# Fitting a minibinder to RsfS

RsfS is a ribosomal silencing factor, a bacterial protein that keeps the two ribosomal subunits from joining. Our target is the version from Candidatus Kinetoplastibacterium. Its binding site spans loops, strands and a helical stretch, mixing aromatic and aliphatic side chains with many acidic ones.

Target sequence: MCIDKLQQNIIEILEDLKSQDIVILDTKSNTILFDKMIITTSSSNRHGRAIATNLYKTKNKLNKSIKIEGVENGDWIIVDLEDIVVHIMQKDYRDLYDLESLWNK

Starting binder, 79 residues: MEEEIRRLFEEMREVVEEVLRHPQARREMLELLEELERRRRRMPEPDEEKLPVLRRNFLRAVRAVRRRERRRRRRRRRR

All structures and changes in binding here are computed, not measured. Each candidate makes one or more swaps in the binder and is compared with the reference, the best design so far.

## First contacts along helices 2 and 3

Gln24→Glu + Arg39→Gln would seem to leave predicted affinity lower. In the starting binder's second helix, Gln24 rests on target Ile32, while Arg39 hydrogen-bonds to target Ser101 and the backbone of target Tyr97 and Asp98. The candidate has no reliable pose, but both swaps make the binder less positive, which may suit this acidic site poorly.

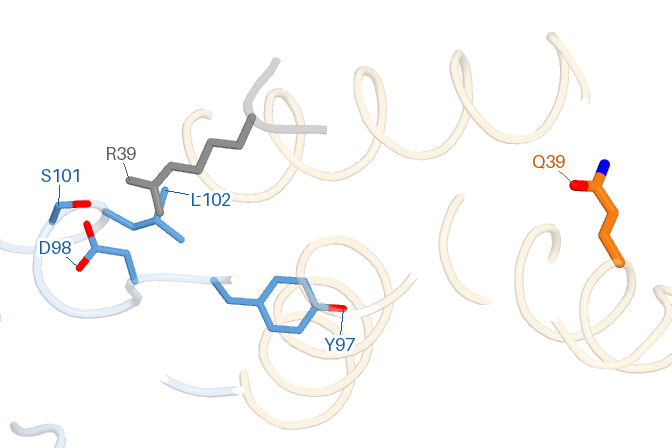
Arg39→Gln laid onto the reference pose, with the old side chain gray, the new one orange, and target Tyr97, Asp98, Ser101 and Leu102 blue. Throughout, dashed lines are the polar contacts of just the one model drawn; the text counts only contacts that most of the models share.

If His22→Phe + Leu32→Ile is tested, it should come out level with the reference. Phenylalanine sits on target Ile32 as histidine does, and isoleucine keeps leucine's contact with target Trp103 while losing target Leu102. Neither swap is kept.

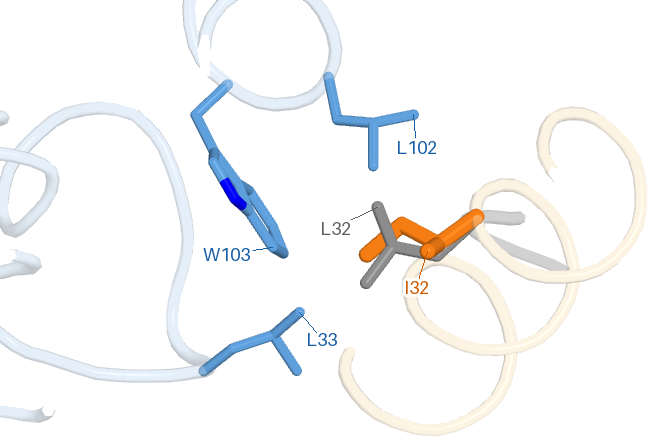
Leu32→Ile beside target Leu33, Leu102 and Trp103.

With Val53→Gly + Arg68→Tyr, the binder is predicted to underperform the reference. In helix 3, Val53 touches target Tyr93, and Arg68 lies against target Leu33 and Phe34. The new contacts are uncertain. Glycine removes a packing surface and tends to loosen helices, while tyrosine removes a charge, so either could be responsible.

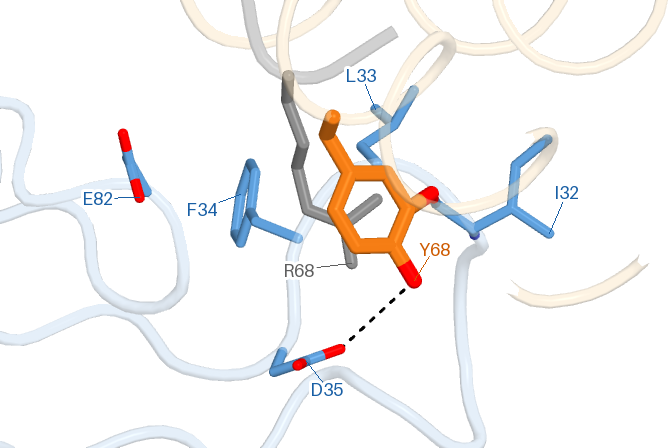
Arg68→Tyr with target Leu33, Phe34, Asp35 and Glu82.

Carrying Arg56→Gln, the binder is expected to bind like the reference. The arginine hydrogen-bonds to target Asn73 and pairs with target Asp75. That salt bridge may be dispensable, though the candidate's uncertain placement leaves room for doubt. The starting design remains the reference.

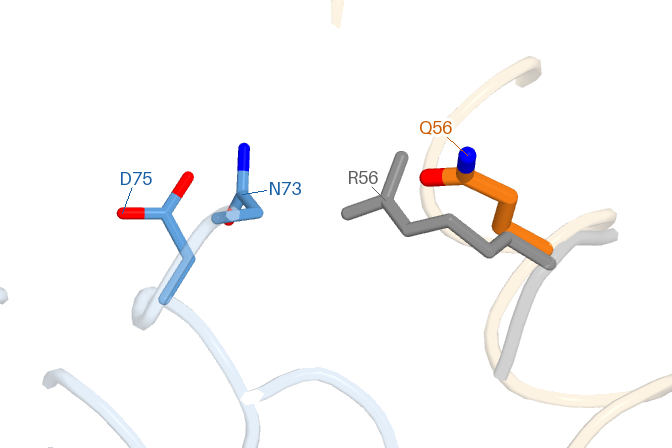
Arg56→Gln near target Asn73 and Asp75.

The binder with Gln24→Arg + Glu35→His is predicted to outbind the reference by a wide margin, and both swaps carry forward. Arg24 still rests on target Ile32. His35 keeps glutamate's contact with target Leu102 and adds hydrogen bonds to the backbone of target Tyr97 and Asp98, while binder Arg39 shifts its backbone bonds to target Asp95 and Leu96. Histidine can donate a hydrogen bond where a charged glutamate cannot, and both swaps raise the net charge, so either may contribute.

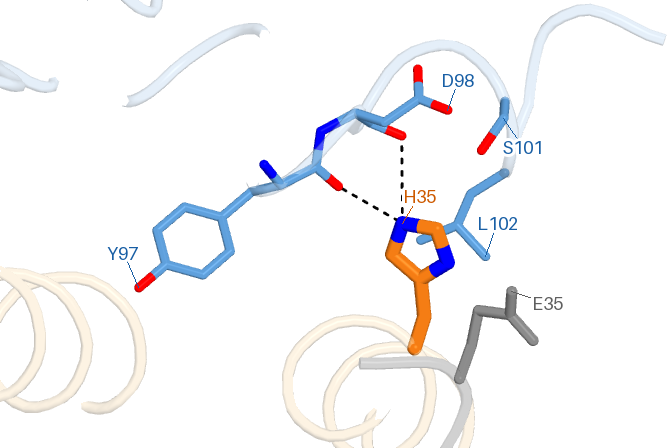
Glu35→His with target Tyr97, Asp98, Ser101 and Leu102.

## Around the target's Trp76 and Tyr97

When Leu54→Pro + Ala64→Ile is modeled, the complex is strongly destabilized. In the reference, binder Leu54 nestles against target Trp76 and Tyr97, and Ala64 only grazes target Asp80. No dependable pose emerges for the candidate. Proline lacks the backbone hydrogen that a helix uses for bonding, which makes it a suspect, but this pair cannot separate the swaps.

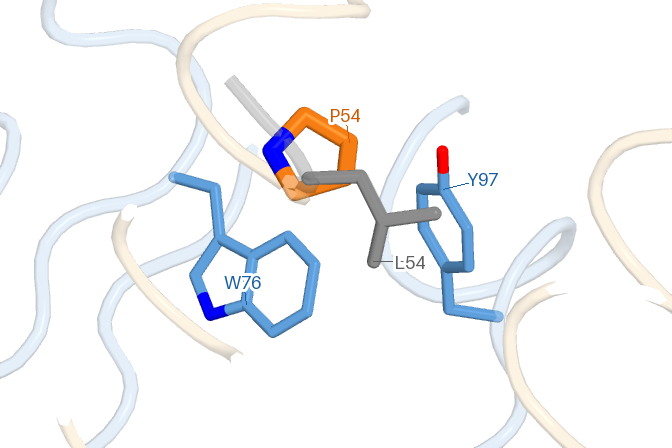
Leu54→Pro beside target Trp76 and Tyr97.

Leu32→Tyr + Arg40→Tyr + Leu54→Pro appears to leave computed affinity far lower. Binder Leu32 normally meets target Leu102 and Trp103, and Arg40 just brushes target Leu96. Where the tyrosines would settle is unclear. The proline, shared with the previous candidate, again looks a likely cause.

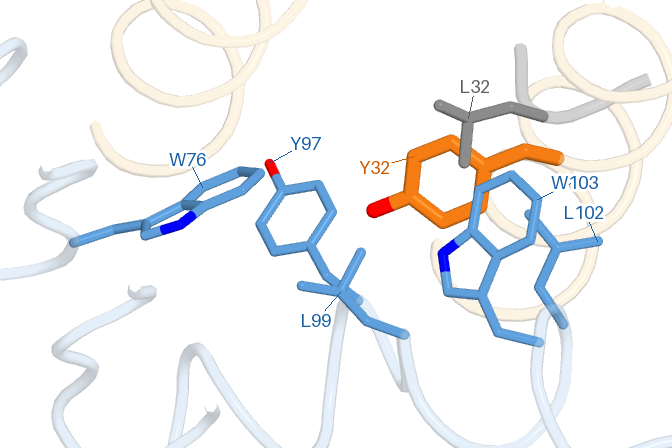
Leu32→Tyr among target Trp76, Tyr97, Leu99, Leu102 and Trp103.

Arg24→Met + Leu54→Glu + Arg71→Lys should come out far behind the reference. The two arginines touch target Ile32 and Glu82, respectively, and their replacements cannot be placed with confidence. Glutamate at binder position 54 would put a charge where leucine meets aromatic rings, a plausible penalty even with the helix intact.

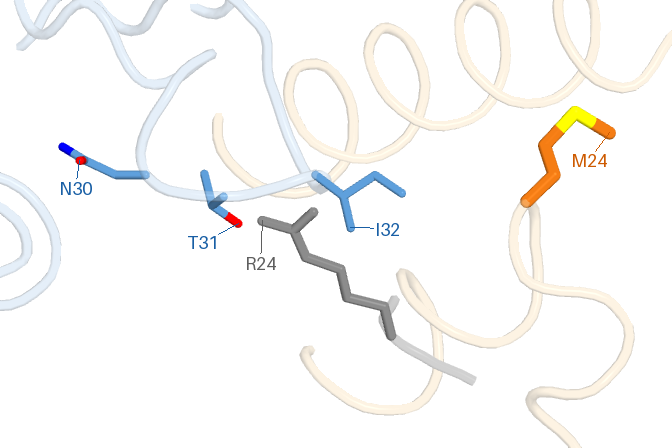
Arg24→Met laid onto the reference pose, near target Asn30, Thr31 and Ile32.

## The target's loops and acidic rim

With Glu28→Leu + Arg68→Asn, the binder falls far short of the reference in the prediction. Binder Glu28 hydrogen-bonds to target Thr31 and the backbone of target Ile32. In this reference, Arg68 pairs with target Asp35 and bonds to the backbone of target Leu33 and Glu82. The new pose is unresolved, but leucine's side chain cannot hydrogen-bond and asparagine is short and neutral, so both attachments probably suffer.

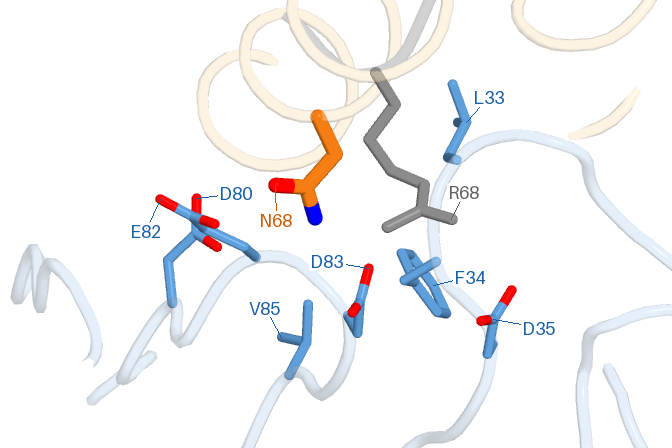
Arg68→Asn with target Leu33, Phe34, Asp35, Asp80 and Glu82.

Carrying Val53→Pro + Arg60→Ala, the binder is predicted to bind about as well as the reference, which stays. Proline keeps valine's contact with target Tyr93 but loses target Trp76. Alanine still touches target Glu69, and binder Arg63 takes over the salt bridge. Proline may be tolerated here because it sits slightly nearer the helix's start and leaves binder Leu54 in place.

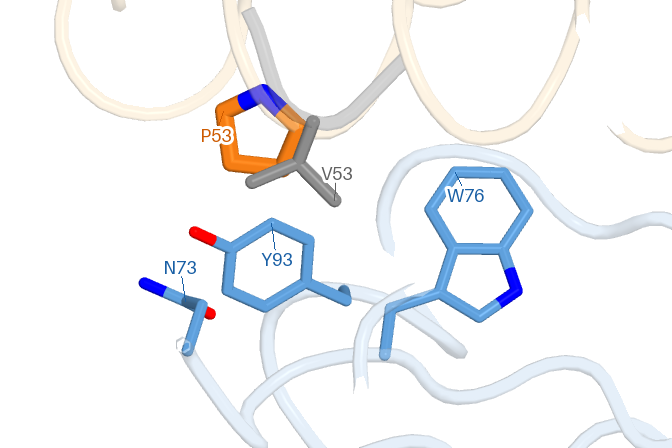
Val53→Pro near target Asn73, Trp76 and Tyr93.

The binder with Lys50→His matches the reference in modeled binding and is set aside. It stays against target Tyr93 and trades a salt bridge with target Asp92 for packing and a hydrogen bond with target Tyr97. The gains and losses seem to cancel.

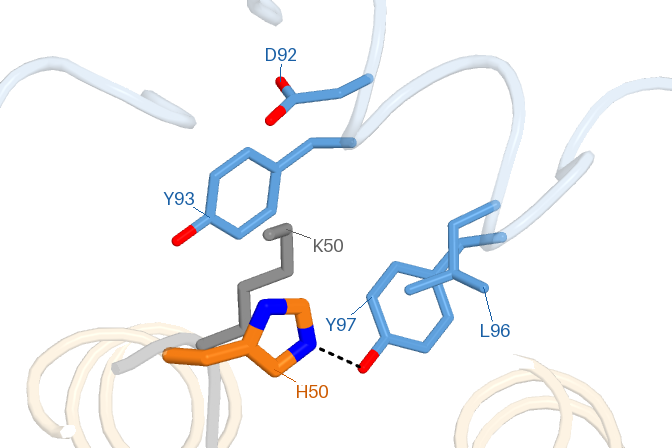
Lys50→His with target Asp92, Tyr93, Leu96 and Tyr97.

## The hydrophobic patches and their edges

When Leu32→Tyr + Arg40→Tyr + Pro52→Leu is modeled, the complex is stabilized, and this candidate becomes the reference. Binder Tyr32 keeps target Leu102 and Trp103 and also reaches target Leu99. Tyr40 leans on target Tyr97, whereas arginine only skims target Leu96. Binder position 52 makes no lasting contact before or after, though leucine may steady helix 3. No single swap can claim the gain, but it strengthens the case against Leu54→Pro, which accompanies these tyrosines in the earlier candidate.

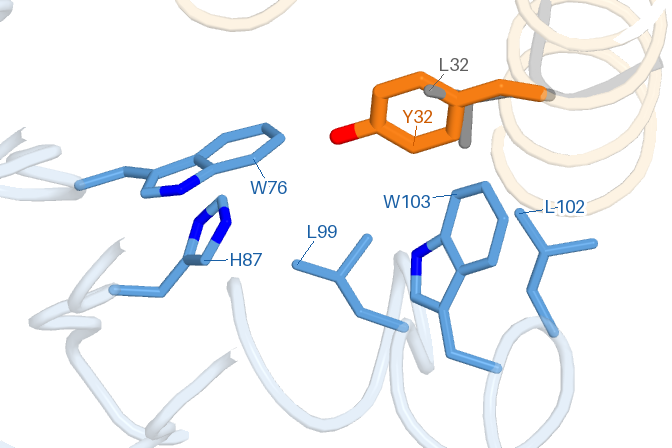
Leu32→Tyr among target Trp76, His87, Leu99, Leu102 and Trp103.

Arg68→Leu + Arg71→Lys would seem to leave predicted affinity much lower. Binder Arg68 now lies on target Phe34 and pairs with target Asp80, while Arg71 touches target Glu82. The candidate yields no trustworthy structure. Leucine could supply packing but no salt bridge, which may explain the drop, although lysine could share the blame.

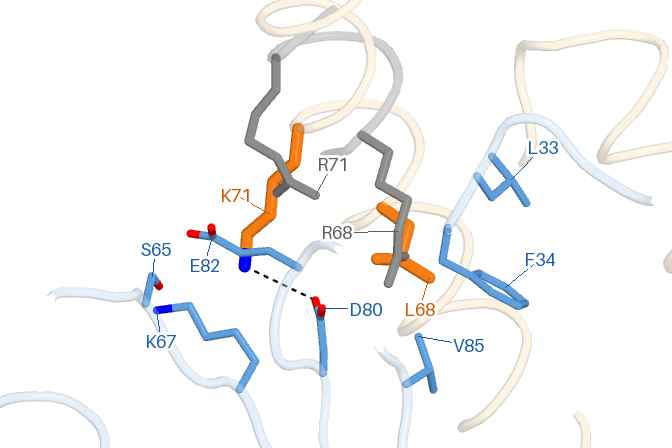
Arg68→Leu + Arg71→Lys near target Phe34, Asp80 and Glu82.

If Ala64→Ile is tested alone, it should come out ahead of the reference, and it carries forward. Alanine scarcely reaches target Asp80, whereas isoleucine fits against target Phe34, Asp80 and Val85, apparently filling spare room with nonpolar surface. Binder Arg68 also moves its salt bridge to target Asp35. In the earlier pairing, Leu54→Pro probably masks this benefit.

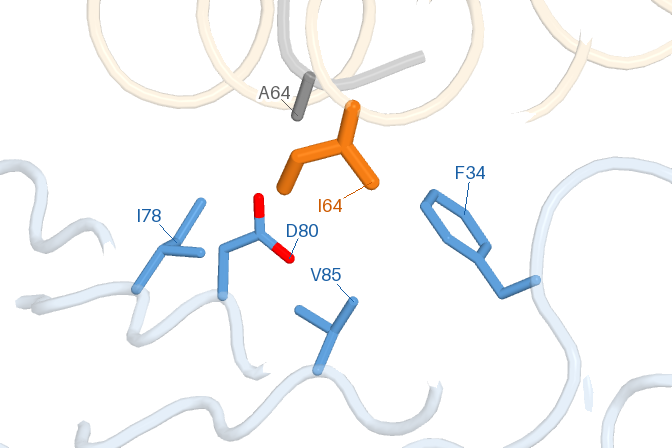
Ala64→Ile with target Phe34, Ile78, Asp80 and Val85.

With Tyr32→Glu, the binder is predicted to underperform the reference badly. Glutamate still touches target Leu102 and Trp103 but loses target Leu99, and binder Tyr40 slips off target Tyr97. New salt bridges elsewhere fail to compensate. The likely cost is pressing a carboxylate, which prefers water, against a greasy patch.

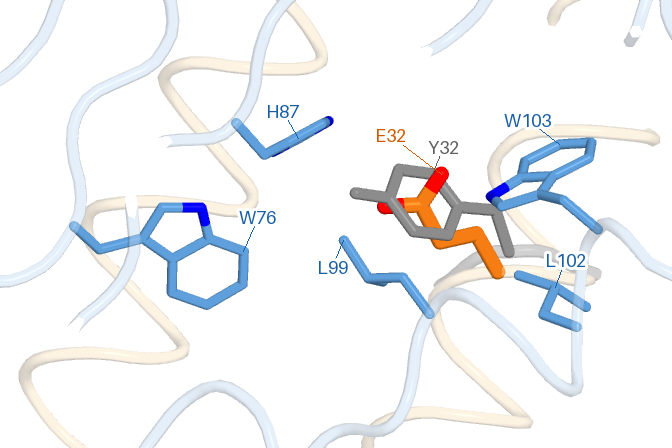
Tyr32→Glu among target Trp76, His87, Leu99, Leu102 and Trp103.

Carrying Ala25→Val + Leu54→Arg, the binder is expected to bind far worse than the reference. Binder Ala25 sits against target Ile32, and Leu54 against target Tyr97. Without a reliable new pose, the cause is an inference: valine may crowd the target's loop, and arginine may bring an unwelcome charge to a nonpolar contact.

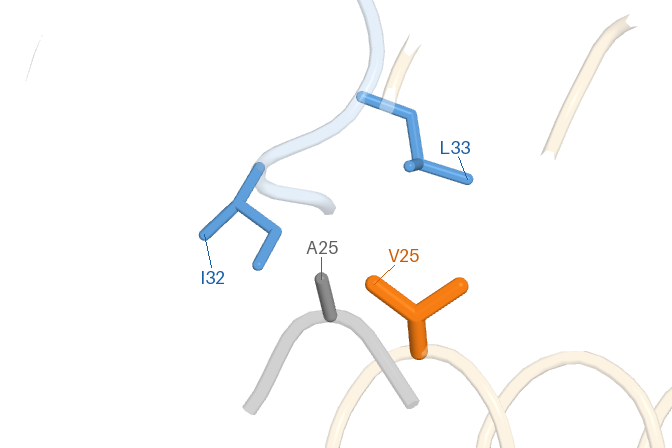
Ala25→Val beside target Ile32 and Leu33.

The binder with Met43→His + Val53→Phe + Arg56→Leu trails the reference in predicted binding. Histidine keeps the binder loop on target Leu96. Phenylalanine retains target Trp76 and Tyr93 and adds target Asn73 and Asp75, while leucine gives up arginine's contact with target Glu69. Binder Tyr40 also loses target Tyr97. These mixed changes do not clearly explain the decline.

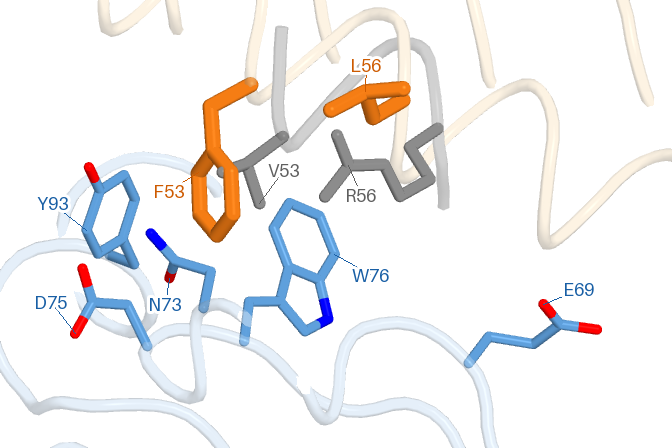
Val53→Phe + Arg56→Leu with target Glu69, Asn73, Asp75, Trp76 and Tyr93.

## The whole interface

The best design combines Gln24→Arg + Leu32→Tyr + Glu35→His + Arg40→Tyr + Pro52→Leu + Ala64→Ile, and is predicted to bind far better than the start, in a confidently modeled pose.

Final sequence: MEEEIRRLFEEMREVVEEVLRHPRARREMLEYLEHLERRYRRMPEPDEEKLLVLRRNFLRAVRIVRRRERRRRRRRRRR

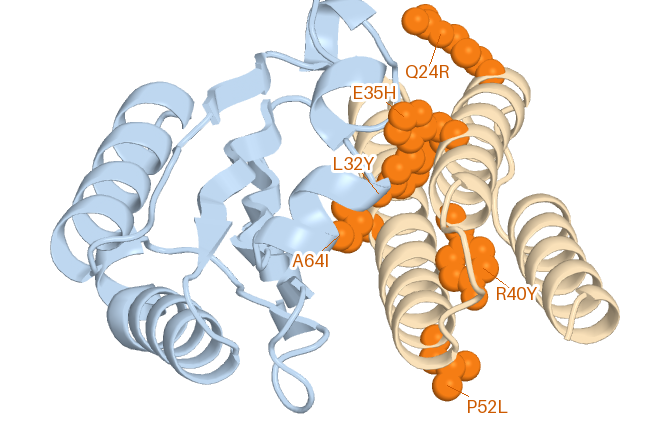
The final complex, with the target pale blue, the binder pale orange, and side chains that differ from the start as orange spheres.

The predictions favor nonpolar packing from both helices: a hydrophobic or aromatic side chain at binder position 32 against target Leu102 and Trp103, leucine at 54 against target Tyr97, and isoleucine at 64 against target Phe34 and Val85. Single swaps support the preferences at 32 and 64. The case for binder Leu54, like that for Arg24, Tyr40 and Leu52, rests on combined swaps.

Around that packing, and again on combined evidence, they favor hydrogen bonds to the target's backbone from binder Glu28, His35 and Arg39, plus a long, positive Arg68 that can reach the target's aspartates. Binder positions 22, 50 and 60 look more forgiving. The changes to avoid, by these predictions, are glutamate at 32, proline or a charge at 54, and the loss of arginine at 39 or 68.